The target is a RidA family protein from Gammaproteobacteria.

Target sequence: MQKDIISTDKAPQAIGTYSQAISVMGGTTVYLSGQIPLIPETMEMVEGDISTQIHQVFKNLTAVCEAADGDLNNIVKLNIFLTDLGHFPIVNTIMAQYFAQPYPARAAVGVKELPKAAQVEMDAVFVK

Starting nanobody, numbered sequentially along its chain: QVQLQESGGGLVEAGGSLRLSCLGSGLVSSLINVGWFRQAPGKEREFVASIIILDSITNYADSVKGRFTISRDNAKNTVYLQMSSLKPEDTAVYYCAGELKDLSKVWGQGTQVTVSS

A model of the two together, with the target as the first chain:
Amino acid sequence: MQKDIISTDKAPQAIGTYSQAISVMGGTTVYLSGQIPLIPETMEMVEGDISTQIHQVFKNLTAVCEAADGDLNNIVKLNIFLTDLGHFPIVNTIMAQYFAQPYPARAAVGVKELPKAAQVEMDAVFVK
Amino acid sequence: QVQLQESGGGLVEAGGSLRLSCLGSGLVSSLINVGWFRQAPGKEREFVASIIILDSITNYADSVKGRFTISRDNAKNTVYLQMSSLKPEDTAVYYCAGELKDLSKVWGQGTQVTVSS
Repeated sequence: MQKDIISTDKAPQAIGTYSQAISVMGGTTVYLSGQIPLIPETMEMVEGDISTQIHQVFKNLTAVCEAADGDLNNIVKLNIFLTDLGHFPIVNTIMAQYFAQPYPARAAVGVKELPKAAQVEMDAVFVK
Repeated sequence: QVQLQESGGGLVEAGGSLRLSCLGSGLVSSLINVGWFRQAPGKEREFVASIIILDSITNYADSVKGRFTISRDNAKNTVYLQMSSLKPEDTAVYYCAGELKDLSKVWGQGTQVTVSS
């Protein structure tokens, strides 16, 4: 499996915790279903502020990545869904605690609502 | 609005050091990431280093790891790039860039760094 960063100054350059594009040749592609901040043992939404909820989403994604014999750094594309885009700076900060460079390609989108009235959901593409 | 202004560039001998400053003005509370980029003649602008404002997590290009340090002084609204063990290939115009809460970007005007052999 070969993974490379694609970058150009002919498009707005990445400053934050993302890459303009990631190129992958070979490997096994795994598509991760969306995760909301449910606690796996109880299937209840984690209690706490948005930071606590974002951490739970990353913990859930980590567990799925580990079941695929990898970790979060195998994620090449991360999609972030928020009911309030005002929370994006918090996602940006917490994401740096879970990912190392090269960061995944990333999109963040505001949505009307998410399952079980969640405030955050993420899905991803993983390659190992 | 946020404005960024670089300073501290100049001529330095190989092996020497320089510290670049990026002064933020205006609505600086909207900045979430600040980074340094550089552009050598005839090349594309490339990433050098970045810092996440909220928790000061830093990132570096492989070519500068161990030689450059990015830091922030919140009281002065300034982000620094401490450059040491400078090489002729570090010669470039260095730009400060910021990412705002709304995902828009702001760029400084650039400061020239020239490393003589």

All structures and binding effects described here are computed predictions, not measurements.

## Round 1: Asn33Asp

Problem: What does the swap Asn33Asp, in the binder's CDR1, do to binding?

Solution: The variant is predicted to bind more weakly than the starting design, which remains the reference, the best design so far. Asn33 lies against target Gly16 and hydrogen-bonds to target Asn92. Aspartate has a similar shape but is charged and lacks the amide hydrogens. The variant cannot be placed reliably on the target, so the cause is uncertain.

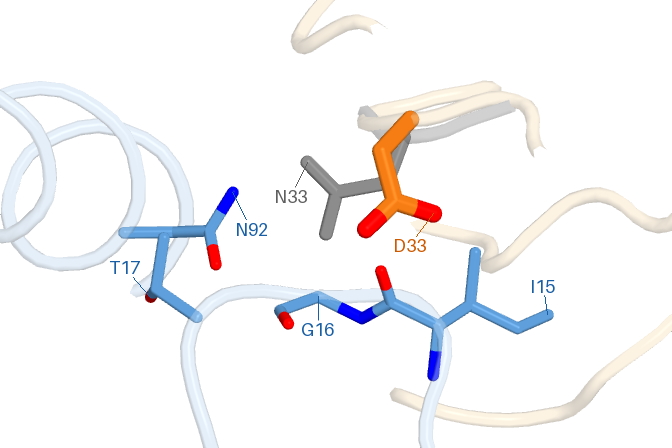
Asn33Asp overlaid on the reference pose near target Gly16 and Asn92, with the old side chain gray, the new one orange and target residues blue. In every panel, a dashed line is a polar contact in that particular model; the text goes by what most predictions agree on, which may be fewer bonds.

## Round 2: Asn33Thr and Ser50Asp

Problem: How does Asn33Thr fare together with Ser50Asp in CDR2?

Solution: This pair is predicted to bind more weakly and is dropped. Threonine may be too short to reach target Asn92, while Asp50 puts a charge where serine grazes the hydrophobic target Ile15. No dependable pose emerges, and neither swap can be blamed alone.

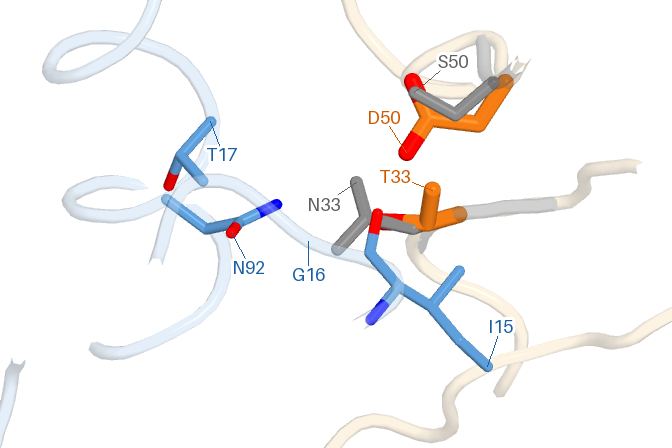
Asn33Thr and Ser50Asp overlaid on the reference pose, with target Ile15, Gly16 and Asn92.

## Round 3: Lys105Ile

Problem: What follows from Lys105Ile in CDR3?

Solution: Weaker binding is predicted, so the reference stands. Lys105 rests on target Ile15 and hydrogen-bonds to target Tyr18. An isoleucine side chain cannot form hydrogen bonds, which may explain the loss, though the variant's placement is too uncertain to tell.

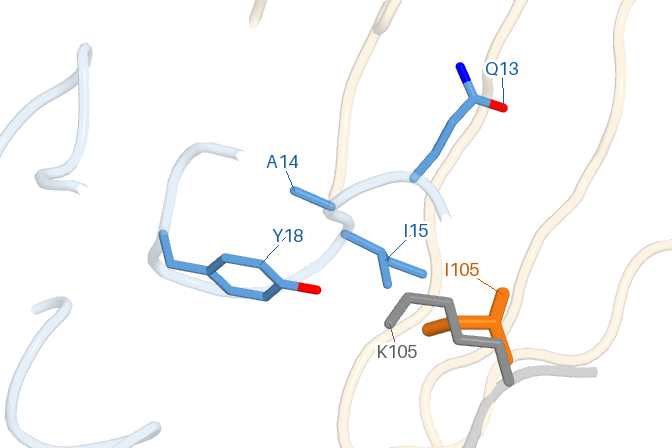
Lys105Ile with target Gln13, Ala14, Ile15 and Tyr18.

## Round 4: Asn59Leu

Problem: How does the binder respond to Asn59Leu in CDR2?

Solution: It is predicted to bind about as tightly as before, and Asn59 stays. The asparagine touches target Gln101 and Tyr103 and hydrogen-bonds to the latter. Leucine keeps only the packing against Tyr103, suggesting that the hydrogen bond adds little or that nonpolar contact makes up for it.

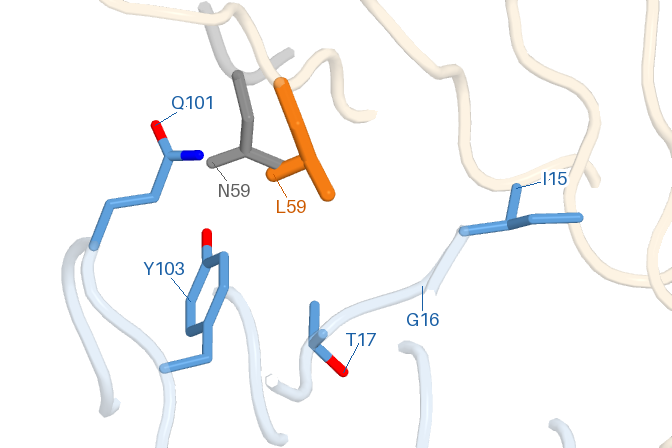
Asn59Leu with target residues including Gln101 and Tyr103.

## Round 5: Asn33Asp and Leu103Met

Problem: What happens when Asn33Asp is paired with Leu103Met in CDR3?

Solution: The double variant is predicted to bind more tightly and becomes the reference. Asp33 retains the contact with target Gly16 and the hydrogen bond to target Asn92. Met103, like leucine, sits against target Phe88.

Since Asn33Asp alone is unfavorable, methionine evidently helps when Asp33 is present, perhaps because its flexible chain adapts to the aromatic ring. The unchanged contacts do not explain the gain, however, and Leu103Met is not tested alone.

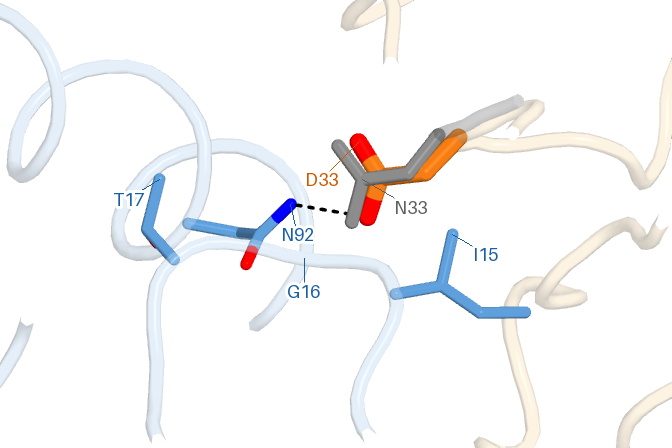
Asn33Asp with target Ile15, Gly16, Thr17 and Asn92.

## Round 6: Ile57Tyr

Problem: What is the effect of Ile57Tyr in CDR2?

Solution: The design is predicted to bind far more weakly, so Ile57 is retained. Isoleucine meets Ala96 on a target helix. The larger tyrosine may not fit against this surface, but there is no trustworthy pose to confirm a clash.

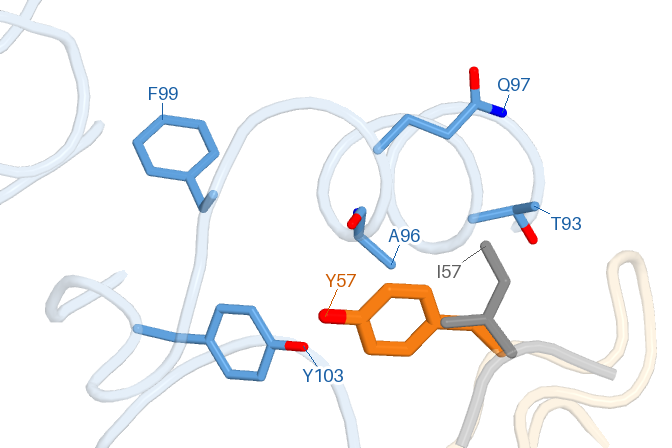
Ile57Tyr overlaid on the reference pose, with target Thr93, Ala96 and Gln97.

## Round 7: Lys105Gln

Problem: How does Lys105Gln in CDR3 compare with the reference?

Solution: Tighter binding is predicted, and the swap is carried forward. In the reference, Lys105 touches target Pro12 and Ile15 and hydrogen-bonds to target Tyr18. Gln105 stays against Ile15 but bonds to the backbone of target Gln13. Meanwhile, binder Glu99 gains a hydrogen bond to Tyr18, and binder Trp107 comes to rest on Gln13.

Taken with round 3, this suggests that the site rewards hydrogen bonding and does not need a positive charge.

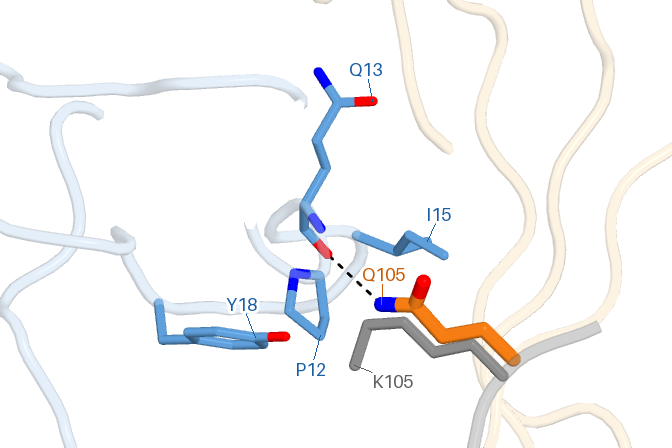
Lys105Gln with target Pro12, Gln13, Ile15 and Tyr18.

## Round 8: Asp33Tyr

Problem: What does Asp33Tyr do in CDR1?

Solution: With tyrosine, the nanobody is predicted to bind much more weakly, and Asp33 stays. Aspartate fits against target Gly16 while bonding to target Asn92. A bulky ring probably cannot do both so close to the target backbone, although the variant's own contacts cannot be established.

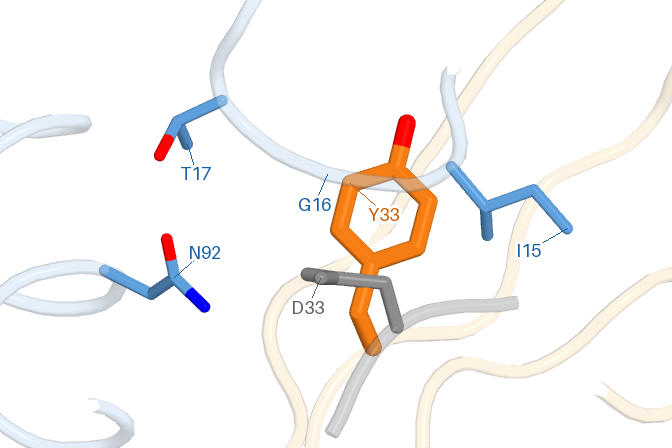
Asp33Tyr with target Ile15, Gly16, Thr17 and Asn92.

## Round 9: Ile32Leu

Problem: What comes of moving a side-chain branch with Ile32Leu in CDR1?

Solution: This variant is predicted to bind more tightly and is the new reference. Ile32 contacts target Phe88 and Pro89, whereas Leu32 contacts Pro89 and Asn92. Elsewhere, binder Asp55 loses its contact with target Thr93. The two isomers are equal in size, so the gain plausibly reflects a better shape for this helix.

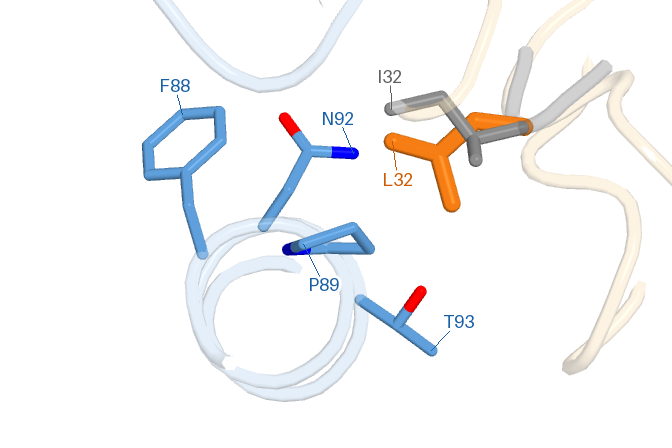
Ile32Leu with target Phe88, Pro89, Asn92 and Thr93.

## Round 10: Ser30Arg

Problem: How does Ser30Arg in CDR1 affect binding?

Solution: Predicted binding is essentially unchanged, and the swap is not kept. Neither serine nor arginine makes a lasting contact with the target, so the added length and charge probably face solvent.

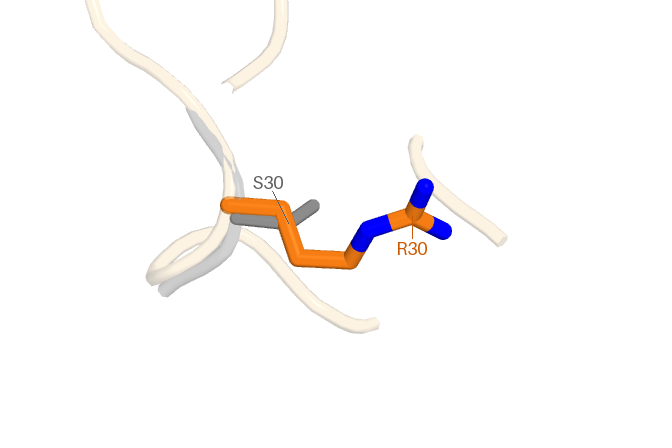
Ser30Arg, with no target residue near enough to be drawn.

## Round 11: Ala97Arg

Problem: What happens with Ala97Arg at the base of CDR3?

Solution: The variant is predicted to bind far more weakly and is set aside. Ala97 only brushes target Ile15. Arginine finds no stable partner on the target, and the binder adopts a different pose. The long, charged side chain may simply not fit the original arrangement.

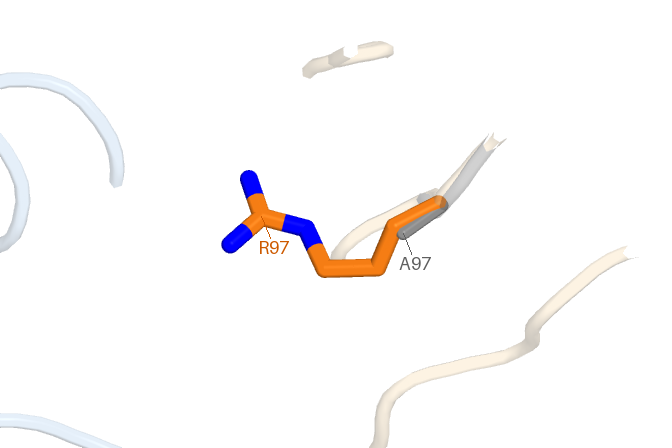
Ala97Arg with the reference binder overlaid on the new pose and no target residue near enough to be drawn.

## Round 12: Val28Thr and Asp55Pro

Problem: What is the combined effect of Val28Thr in CDR1 and Asp55Pro in CDR2?

Solution: The pair is predicted to bind about as well as the reference, and neither swap is adopted. Position 28 has no consistent target contact in either form. Pro55 gives up the aspartate's hydrogen bond to target Gln97 and only skims target Thr93, Ala96 and Gln97. Binder Ile52 gains contact with target Gly16, while binder Leu54 parts from Thr93, so the changes may offset one another.

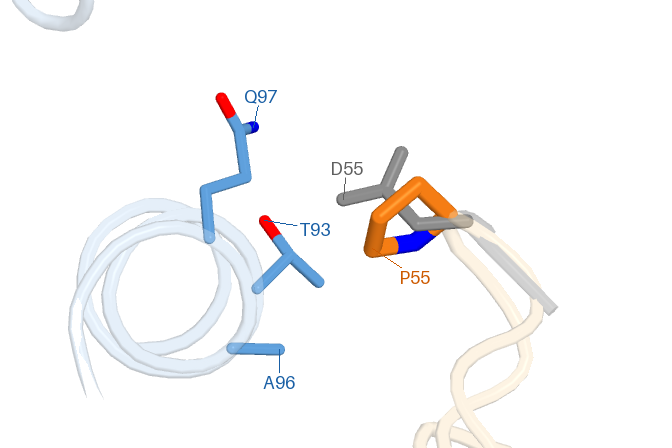
Asp55Pro with target Thr93, Ala96 and Gln97.

## Round 13: Lys101Arg

Problem: How does Lys101Arg in CDR3 fare?

Solution: Little change in binding is predicted, and Lys101 remains. Both long, positive side chains lean on target Pro89, and arginine's guanidinium group finds no additional partner.

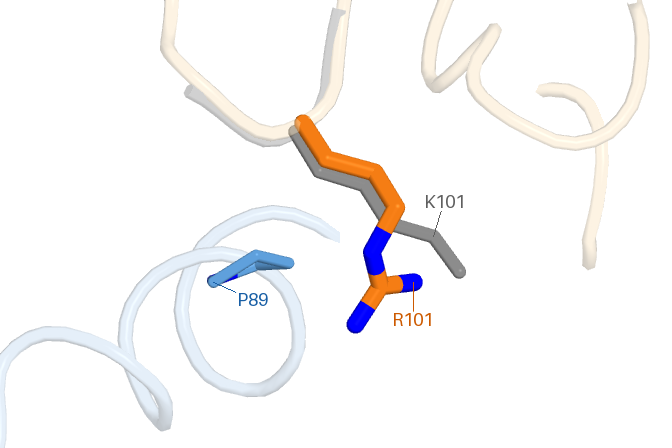
Lys101Arg with target Pro89.

## Round 14: Asn59Thr and Ala97Gly

Problem: What results from combining Asn59Thr in CDR2 with Ala97Gly in CDR3?

Solution: Much weaker binding is predicted, and the reference holds. Thr59 preserves the contacts with target Gln101 and Tyr103, including the hydrogen bond, and Gly97 still grazes target Ile15. Binder Arg45 loses its backbone hydrogen bond to target Gln13, while binder Asp55 and Trp107 gain contacts with target Thr93 and Ile15, respectively.

These shifts hardly account for so large a drop. Glycine may loosen the base of CDR3, but the effects of the two swaps cannot be separated.

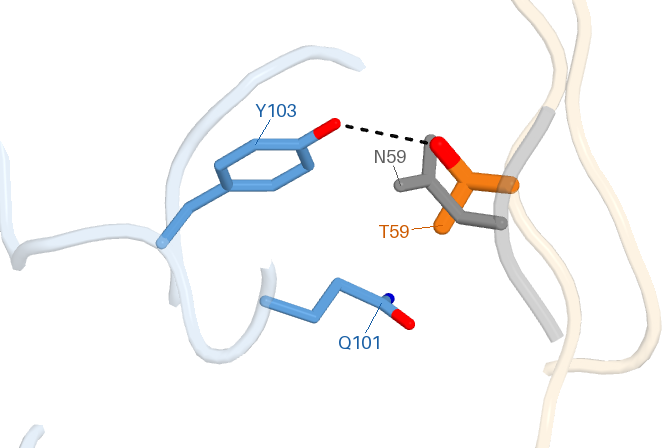
Asn59Thr with target Gln101 and Tyr103.

## Round 15: Ala97Asp

Problem: What does Ala97Asp do in CDR3?

Solution: This design is predicted to bind far more weakly, so Ala97 stays. No reliable pose is found. Aspartate would bring a charge close to the nonpolar target Ile15, where shedding its surrounding water is likely to be costly.

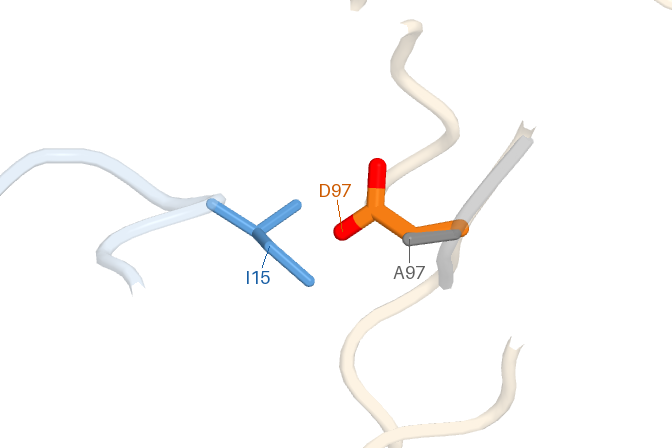
Ala97Asp overlaid on the reference pose, with target Ile15.

## What the predictions favor

The best design is the reference from round 9, carrying Ile32Leu, Asn33Asp, Leu103Met and Lys105Gln. It is predicted to bind far more tightly than the starting nanobody, and its interface is modelled with moderate confidence.

Final sequence: QVQLQESGGGLVEAGGSLRLSCLGSGLVSSLLDVGWFRQAPGKEREFVASIIILDSITNYADSVKGRFTISRDNAKNTVYLQMSSLKPEDTAVYYCAGELKDMSQVWGQGTQVTVSS

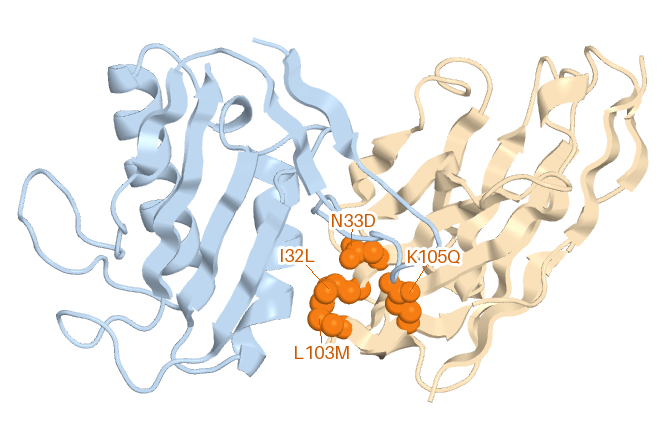
The final complex, with the target pale blue, the binder pale orange and the side chains that differ from the start as orange spheres.

Along the target loop from Asp9 to Tyr18, the predictions favor packing around Ile15 combined with hydrogen bonds. Glutamine is the best residue tried at binder position 105, where it bonds to the target backbone while binder Glu99 engages Tyr18. Framework residues Phe37, Glu44 and Arg45 also meet this loop, though no swap tests them.

Along the target's helical surface from Phe88 to Gln97, the predictions favor medium-sized hydrophobic side chains on the binder: leucine at 32, isoleucine at 57 and methionine at 103. Binder position 33 suits a compact polar residue that reaches target Asn92, with aspartate favored only alongside Met103. The swaps tried at binder positions 28, 30, 55 and 101, like leucine at 59, make little predicted difference.

The predictions argue against tyrosine at 33 or 57, isoleucine at 105, and the pairs Asn33Thr with Ser50Asp and Asn59Thr with Ala97Gly. Binder Ala97 is best left alone: despite its slight contact with the target, every variant that replaces it is predicted to bind far more weakly.